Single-residue changes in a nanobody designed against an HMA domain-containing protein

The target was an HMA domain-containing protein from Alteromonadaceae.

Target sequence: MMKITTDFVRYLNIFIFAVLLGTSFNAAQAEESVSTDVRTATLAVENMTCAMCPITVKKSLTNLEGVIDADVNFDHKTAKVVYHENSVSIEQLTKATTNVGYPSVVSK

Starting nanobody (VHH), numbered sequentially along the chain: QVKLEESGGGLVQAGRSLRLSCAASEHFDGAELRGWFRQAPGKERESVAVILLDDDFPSYADSVKGRFTISRDNAKKTLYLQMNSLKPEDTAVYYCAAGEDGPPFEFSWGQGTQVTVSS

All structures and binding outcomes reported here were predicted by computation, and none was measured experimentally.

1. The first mutant carried Pro103Gln in CDR3, where the proline lay against Lys59 on a target helix. This variant was predicted to be far less able to bind the target than the starting design, which remained the current lead. It could not be placed reliably on the target. Trading a rigid, nonpolar ring for a flexible, polar side chain may have loosened the loop and removed a useful nonpolar contact.

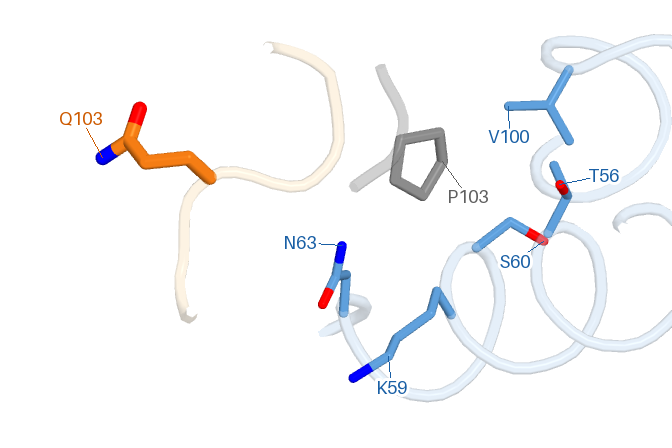
Pro103Gln overlaid on the earlier design's pose near target Thr56, Lys59, Ser60, Asn63 and Val100, with the old side chain in gray, the new one in orange and target residues in blue. The close-ups each come from a single predicted structure, whose polar contacts are dashed; a bond that most other predictions lack is treated as absent in the text.

2. Leu33Arg replaced a CDR1 leucine that touched target Met52. The predicted interaction with the target suffered severely, and no dependable binding arrangement emerged. The binder's Phe37, Val50, Phe105 and Phe107 also contacted Met52, so the long, charged arginine probably intruded on a hydrophobic pocket formed around that methionine.

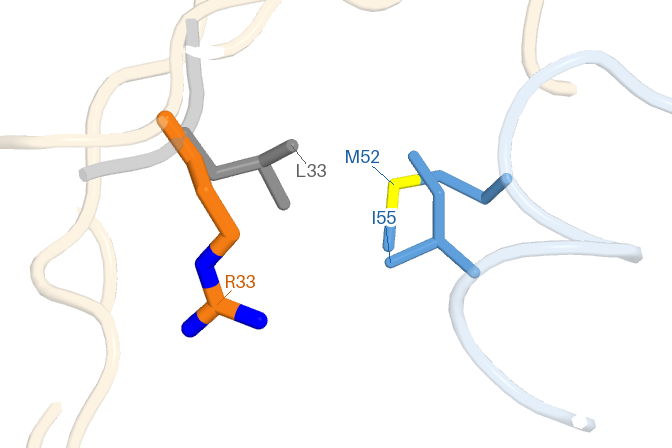
Leu33Arg superimposed on the earlier design's pose, with target Met52 and Ile55.

3. Phe107Met altered a CDR3 residue whose ring also rested on target Met52. The change was predicted to hurt binding badly, and the mutant's position on the target was uncertain. Methionine is hydrophobic too, which suggested that the broad, rigid shape of the ring mattered here. Aromatic rings often pair favorably with methionine side chains.

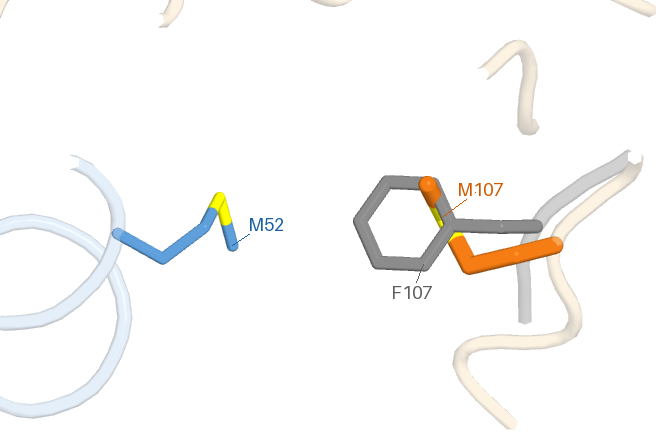
Phe107Met overlaid on the earlier design's pose beside target Met52.

4. Phe105Tyr added a hydroxyl to a CDR3 ring that lay across the target's helical residues Met52, Ile55, Thr56 and Lys59. The variant was expected to be much less able to bind. Tyr105 kept only the contact with Met52. The site probably could not accommodate the added polar group without displacing the ring from the helix.

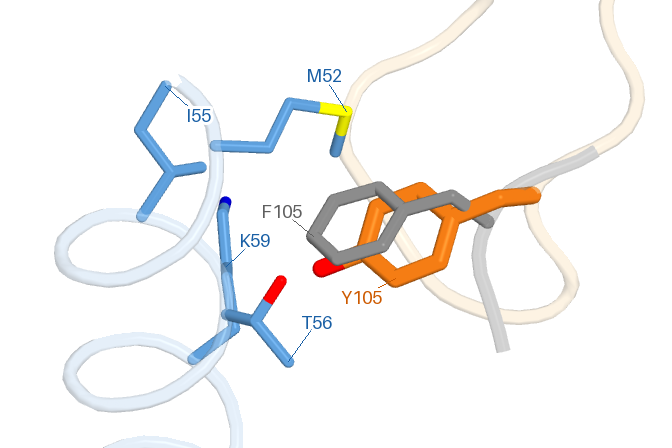
Phe105Tyr with target Met52, Ile55, Thr56 and Lys59.

5. Ser59Asp changed a CDR2 serine that touched target Ala51 and formed a hydrogen bond to its backbone. The modelled interaction suffered greatly, and the complex had no well-defined arrangement. A likely cause was the cost of placing a negative charge against a backbone carbonyl and largely nonpolar surroundings.

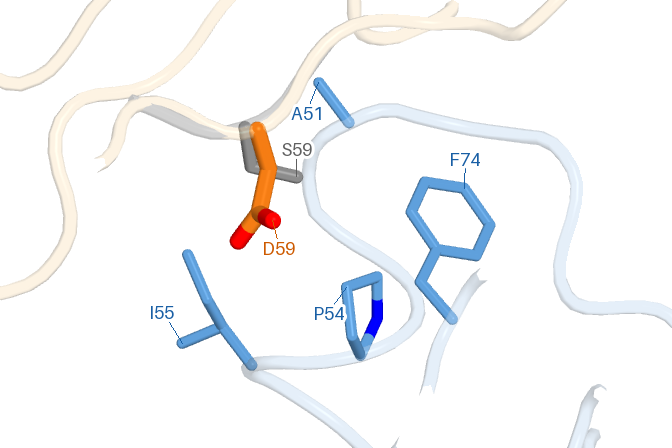
Ser59Asp superimposed on the earlier design's pose, with target Ala51, Pro54, Ile55 and Phe74.

6. Gly102Leu put a side chain on a CDR3 position that only grazed target Lys59 and Asn63. The change was predicted to be roughly neutral for binding and was not retained. Leu102 lay against Lys59, while the binder's Phe105 lost its contact with that lysine. The gain and the loss may have offset each other.

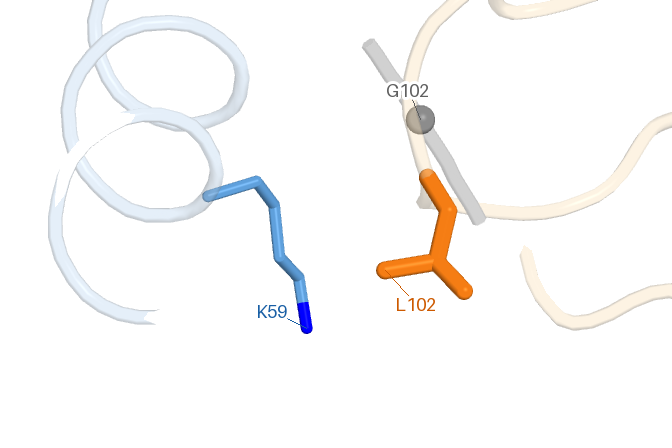
Gly102Leu beside target Lys59.

7. Phe105Thr replaced the ring spanning target Met52, Ile55, Thr56 and Lys59 with a small polar side chain. This variant was predicted to be far less able to bind, and it yielded no trustworthy model of the complex. Threonine was presumably too short and too polar to cover the same stretch of helix.

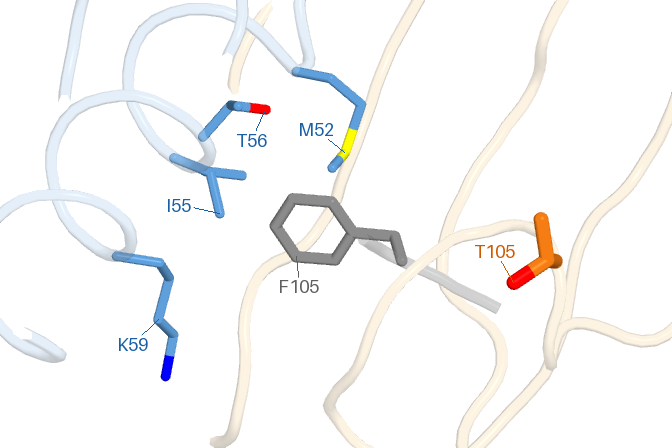
Phe105Thr overlaid on the earlier design's pose, with target Met52, Ile55, Thr56 and Lys59.

8. Pro103Phe substituted an aromatic ring for the CDR3 proline next to target Lys59. The predicted interaction benefited, and this mutant became the current lead. Phe103 kept the Lys59 contact and extended to target Thr56, Ser60 and Val100, probably covering helical surface that proline could not reach. Elsewhere, binder Lys65 came close to the like-charged target Lys77, a potential repulsion that evidently did not outweigh the gain.

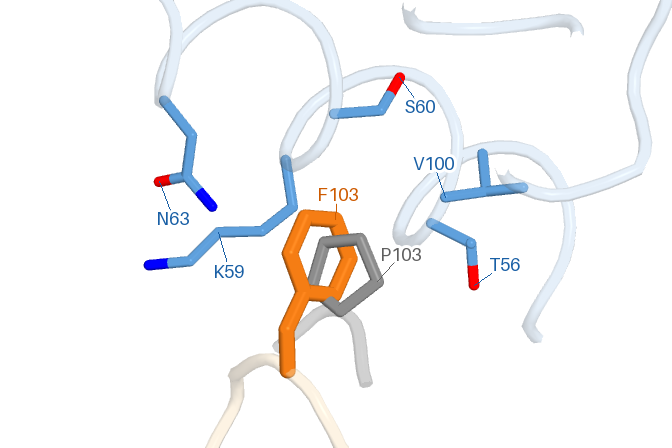
Pro103Phe among target Thr56, Lys59, Ser60, Asn63 and Val100.

9. Phe105Tyr was tested again, now in the lead containing Phe103, where Phe105 touched target Met52 and Ile55. The change was predicted to hurt binding severely, and the mutant could not be positioned with confidence. The additional contacts of Phe103 apparently did not compensate for a hydroxyl on this largely nonpolar patch.

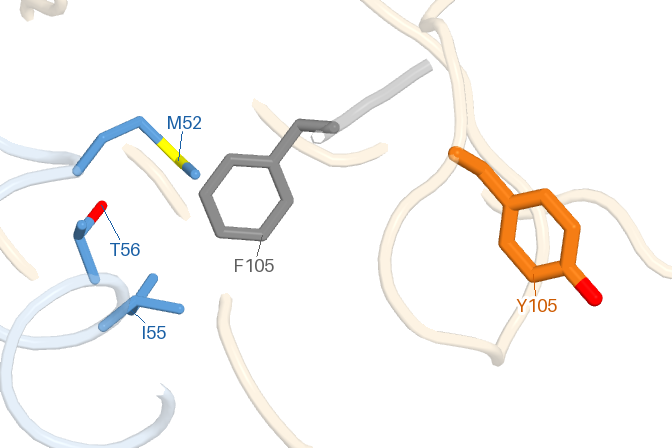
Phe105Tyr superimposed on the earlier design's pose, with target Met52, Ile55 and Thr56.

10. Phe105Lys placed a flexible, positively charged side chain where the ring met target Met52 and Ile55. The variant was expected to be less able to bind than the current lead. Lys105 made no persistent contact with the target, and binder Phe103 lost touch with target Ser60. Lysine probably favored solvent over this hydrophobic surface, and the nearby target Lys59 may also have repelled it.

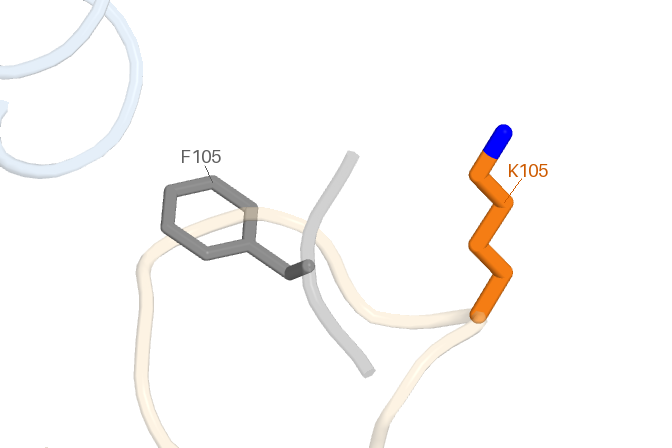
Phe105Lys, with the old binder overlaid on the new pose and no target residue near enough to draw.

11. Gly102Val changed the CDR3 glycine that, in the current lead, only brushed target Lys59. The computed interaction benefited, and the mutant, carrying Gly102Val + Pro103Phe, became the current lead. The contacts did not explain the gain: Val102 had no stable partner on the target, and Phe103 lost target Ser60. One possibility was that the β-branched valine restricted the loop to a favorable shape, in a way that leucine had not in the earlier Pro103 background.

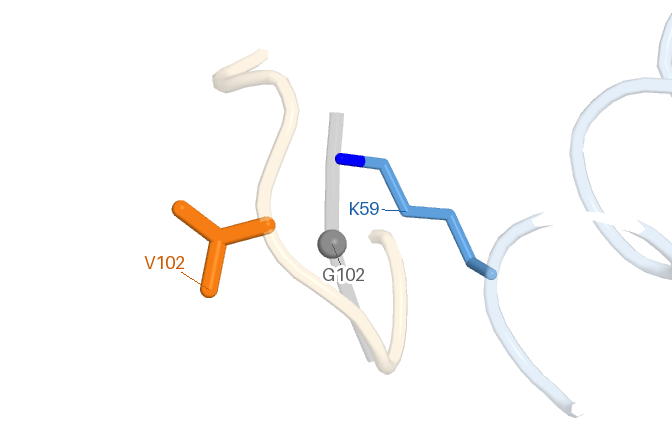
Gly102Val beside target Lys59.

12. Gly99Ala added a methyl group at a CDR3 position with no lasting target contact. The change was predicted to be about neutral for binding and was not carried forward. Ala99 did not engage the target either. Binder Phe103 picked up target Ser60 and Asn63 while Phe105 lost Thr56, suggesting a small shift of the loop with no net advantage.

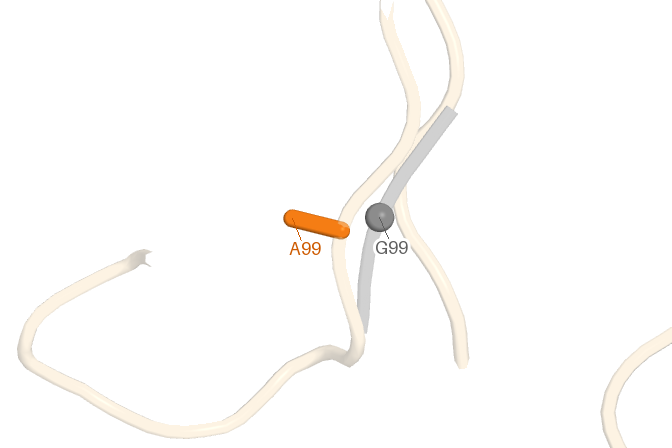
Gly99Ala, with no target residue close enough to be shown.

13. Phe105Gln introduced an uncharged amide in place of the ring, which in the current lead contacted target Met52, Ile55, Thr56 and Lys59. The variant was predicted to be less able to bind. Gln105 held no consistent contact. Binder Val102 now reached target Ile55, but Phe103 lost Thr56 and Val100, and the salt bridge from binder Asp101 to target Lys59 disappeared. Phe105 therefore seemed to hold the neighboring CDR3 residues against the helix as well as supplying contacts of its own.

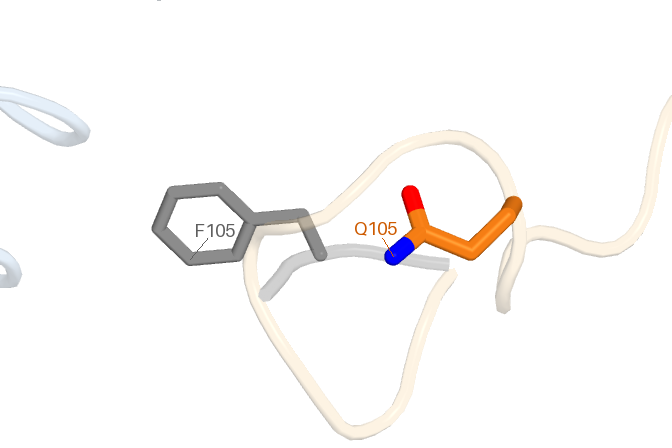
Phe105Gln, with the old binder superimposed on the new pose and no target residue within drawing range.

14. Ala31Leu enlarged a CDR1 residue that had no regular contact with the target. The modelled interaction was essentially unaffected, and the current lead was kept. Leu31 also stayed clear of the target, so the added hydrophobic bulk presumably had nothing to engage.

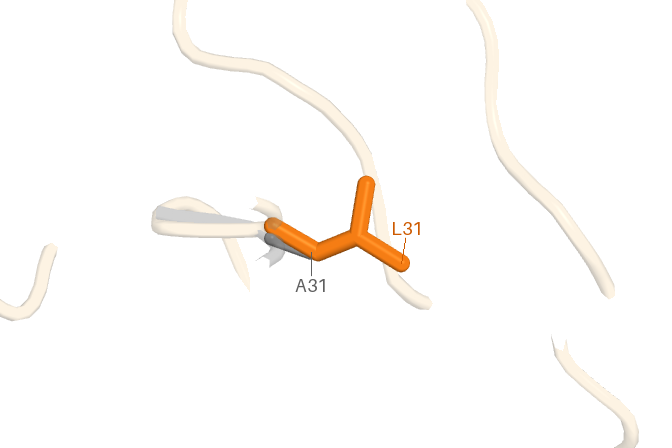
Ala31Leu, with no target residue near enough to draw.

15. Ser59Leu removed the CDR2 hydroxyl that hydrogen-bonded to the backbone of target Ala51. The change was predicted to be approximately neutral for binding and was not adopted. Leu59 lacked the hydrogen bond but still touched Ala51 and added target Pro54 and Ile55. These nonpolar contacts plausibly made up for the lost bond. The comparison with Ser59Asp, although that was tested in the starting design, pointed to charge rather than size as the difficulty at this position.

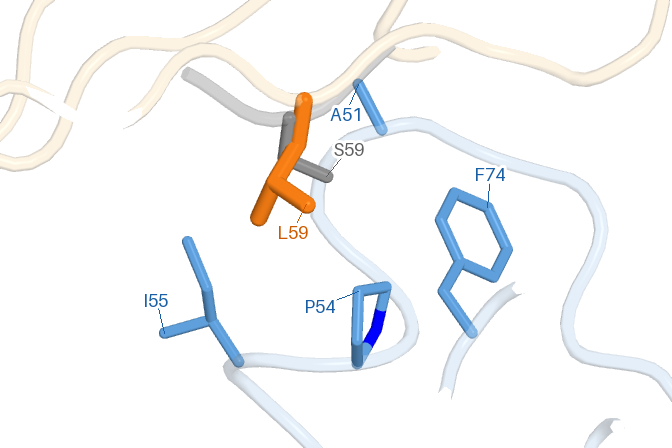
Ser59Leu with target Ala51, Pro54, Ile55 and Phe74.

16. Asp29Glu lengthened an acidic CDR1 side chain that made no sustained contact with the target. The variant was expected to be about as able to bind as the current lead, which stayed in place. Glu29 likewise found no partner, consistent with a conservative change outside the interface.

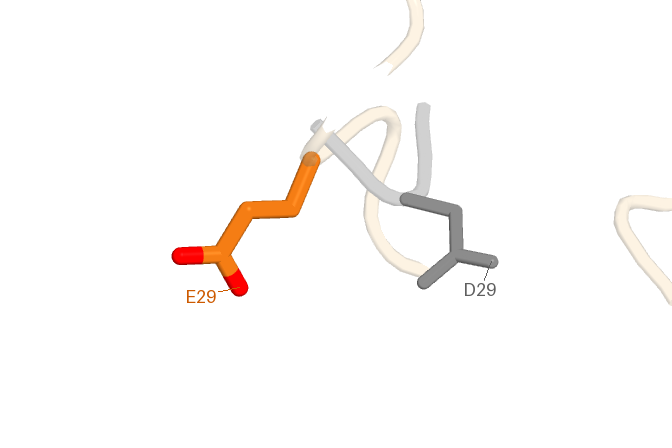
Asp29Glu, with no target residue close enough to be shown.

17. Phe103Ile exchanged the CDR3 ring touching target Thr56, Lys59 and Val100 for a branched aliphatic side chain. The predicted interaction suffered. Ile103 did not maintain contact with the target, and binder Phe105 lost target Ile55 and Thr56, although Val102 gained Ile55. Hydrophobicity alone appeared insufficient at position 103, where the reach and flat face of phenylalanine probably helped seat the whole loop.

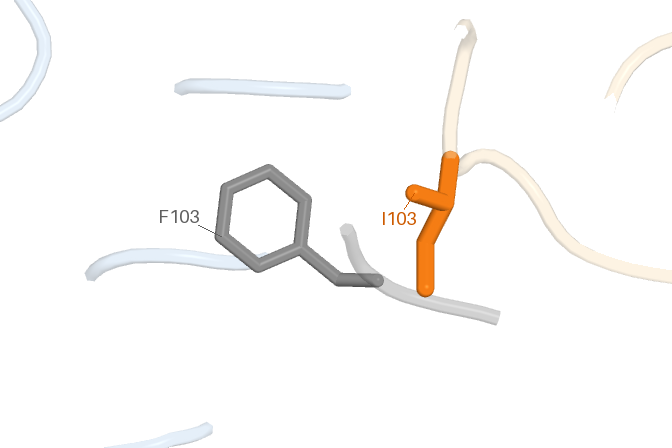
Phe103Ile, with the old binder overlaid on the new pose and no target residue near enough to draw.

18. Phe107Ile replaced the CDR3 ring adjoining target Met52 with an aliphatic side chain. The change was predicted to hurt binding greatly, and no reliable placement on the target was obtained. As with Phe107Met, a nonpolar substitute did not suffice, supporting the inference that an aromatic ring was needed to complete the pocket around Met52.

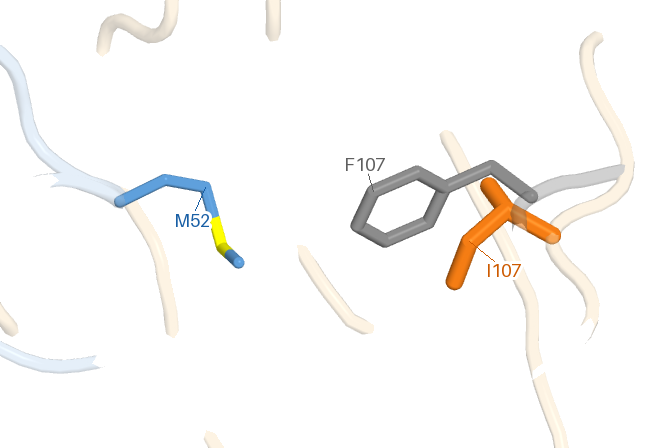
Phe107Ile superimposed on the earlier design's pose beside target Met52.

19. Leu33Ile swapped the CDR1 leucine contacting target Met52 for its isomer. The variant was predicted to be about equally able to bind and did not replace the current lead. Ile33 preserved the Met52 contact. Taken with Leu33Arg, this suggested that the position called for a nonpolar side chain of about this size but tolerated different branching.

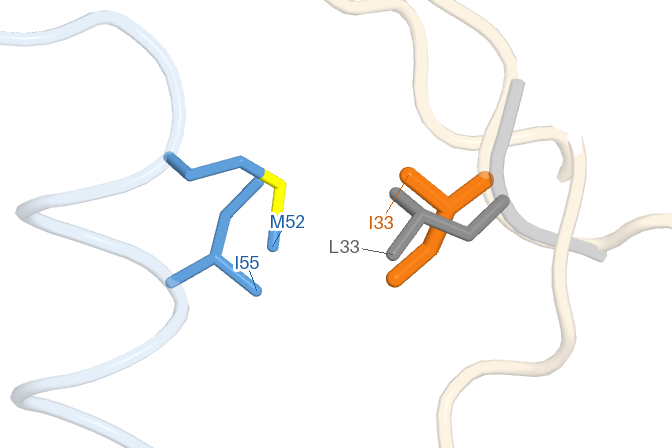
Leu33Ile with target Met52 and Ile55.

The best design overall was mutant 11, which differed from the starting nanobody by Gly102Val + Pro103Phe. It was predicted to bind better than the start, and its interface was modelled with confidence.

Final sequence: QVKLEESGGGLVQAGRSLRLSCAASEHFDGAELRGWFRQAPGKERESVAVILLDDDFPSYADSVKGRFTISRDNAKKTLYLQMNSLKPEDTAVYYCAAGEDVFPFEFSWGQGTQVTVSS

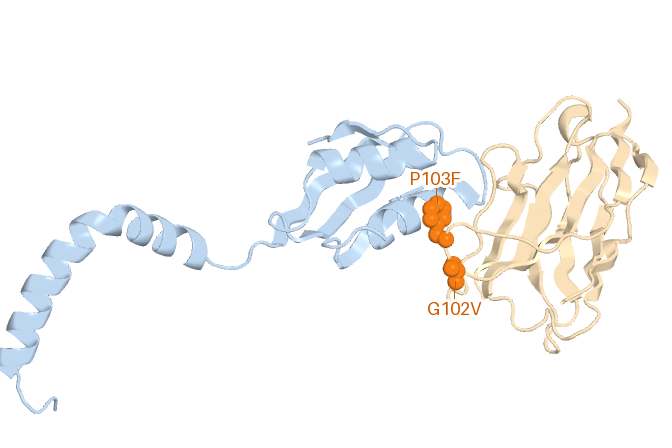
The whole final complex, with the target in pale blue, the binder in pale orange and the side chains that differ from the start as orange spheres.

Overall, the predictions favored a binder that enclosed target Met52 in hydrophobic side chains and laid aromatic rings along the adjoining helix. Binder Leu33, Phe37, Val50, Phe105 and Phe107 surrounded the methionine. Position 33 accepted leucine or isoleucine, whereas phenylalanine was preferred to every alternative tried at 105 and 107. Phe105 also covered target Ile55, Thr56 and Lys59, and Phe103 extended the covered surface to target Val100. Valine was favored over glycine at binder position 102 alongside Phe103, possibly through an effect on loop shape.

A second set of contacts held the target's loops. Binder position 59 met target Ala51 about equally well with a hydrogen-bonding serine or a nonpolar leucine. In the framework, binder Ser47 hydrogen-bonded to the backbone of target Ala51 and Met52, Ala61 touched target Cys50, Asp62 made a backbone hydrogen bond with target Thr49, and Lys65 lay against target Phe74. Salt bridges joined binder Asp62, Lys65 and the CDR3 residue Asp101 to target Lys77, Asp75 and Lys59, respectively. The framework residues, Val50 and Asp101 were never varied, so their importance rested on the modelled structure alone.

The predictions argued against arginine at binder position 33, aspartate at 59, glutamine or isoleucine at 103, and nonaromatic replacements at 107. At 105 they disfavored every polar or charged substitute tried, even tyrosine. The changes at positions 29, 31 and 99, which did not touch the target, offered no predicted advantage.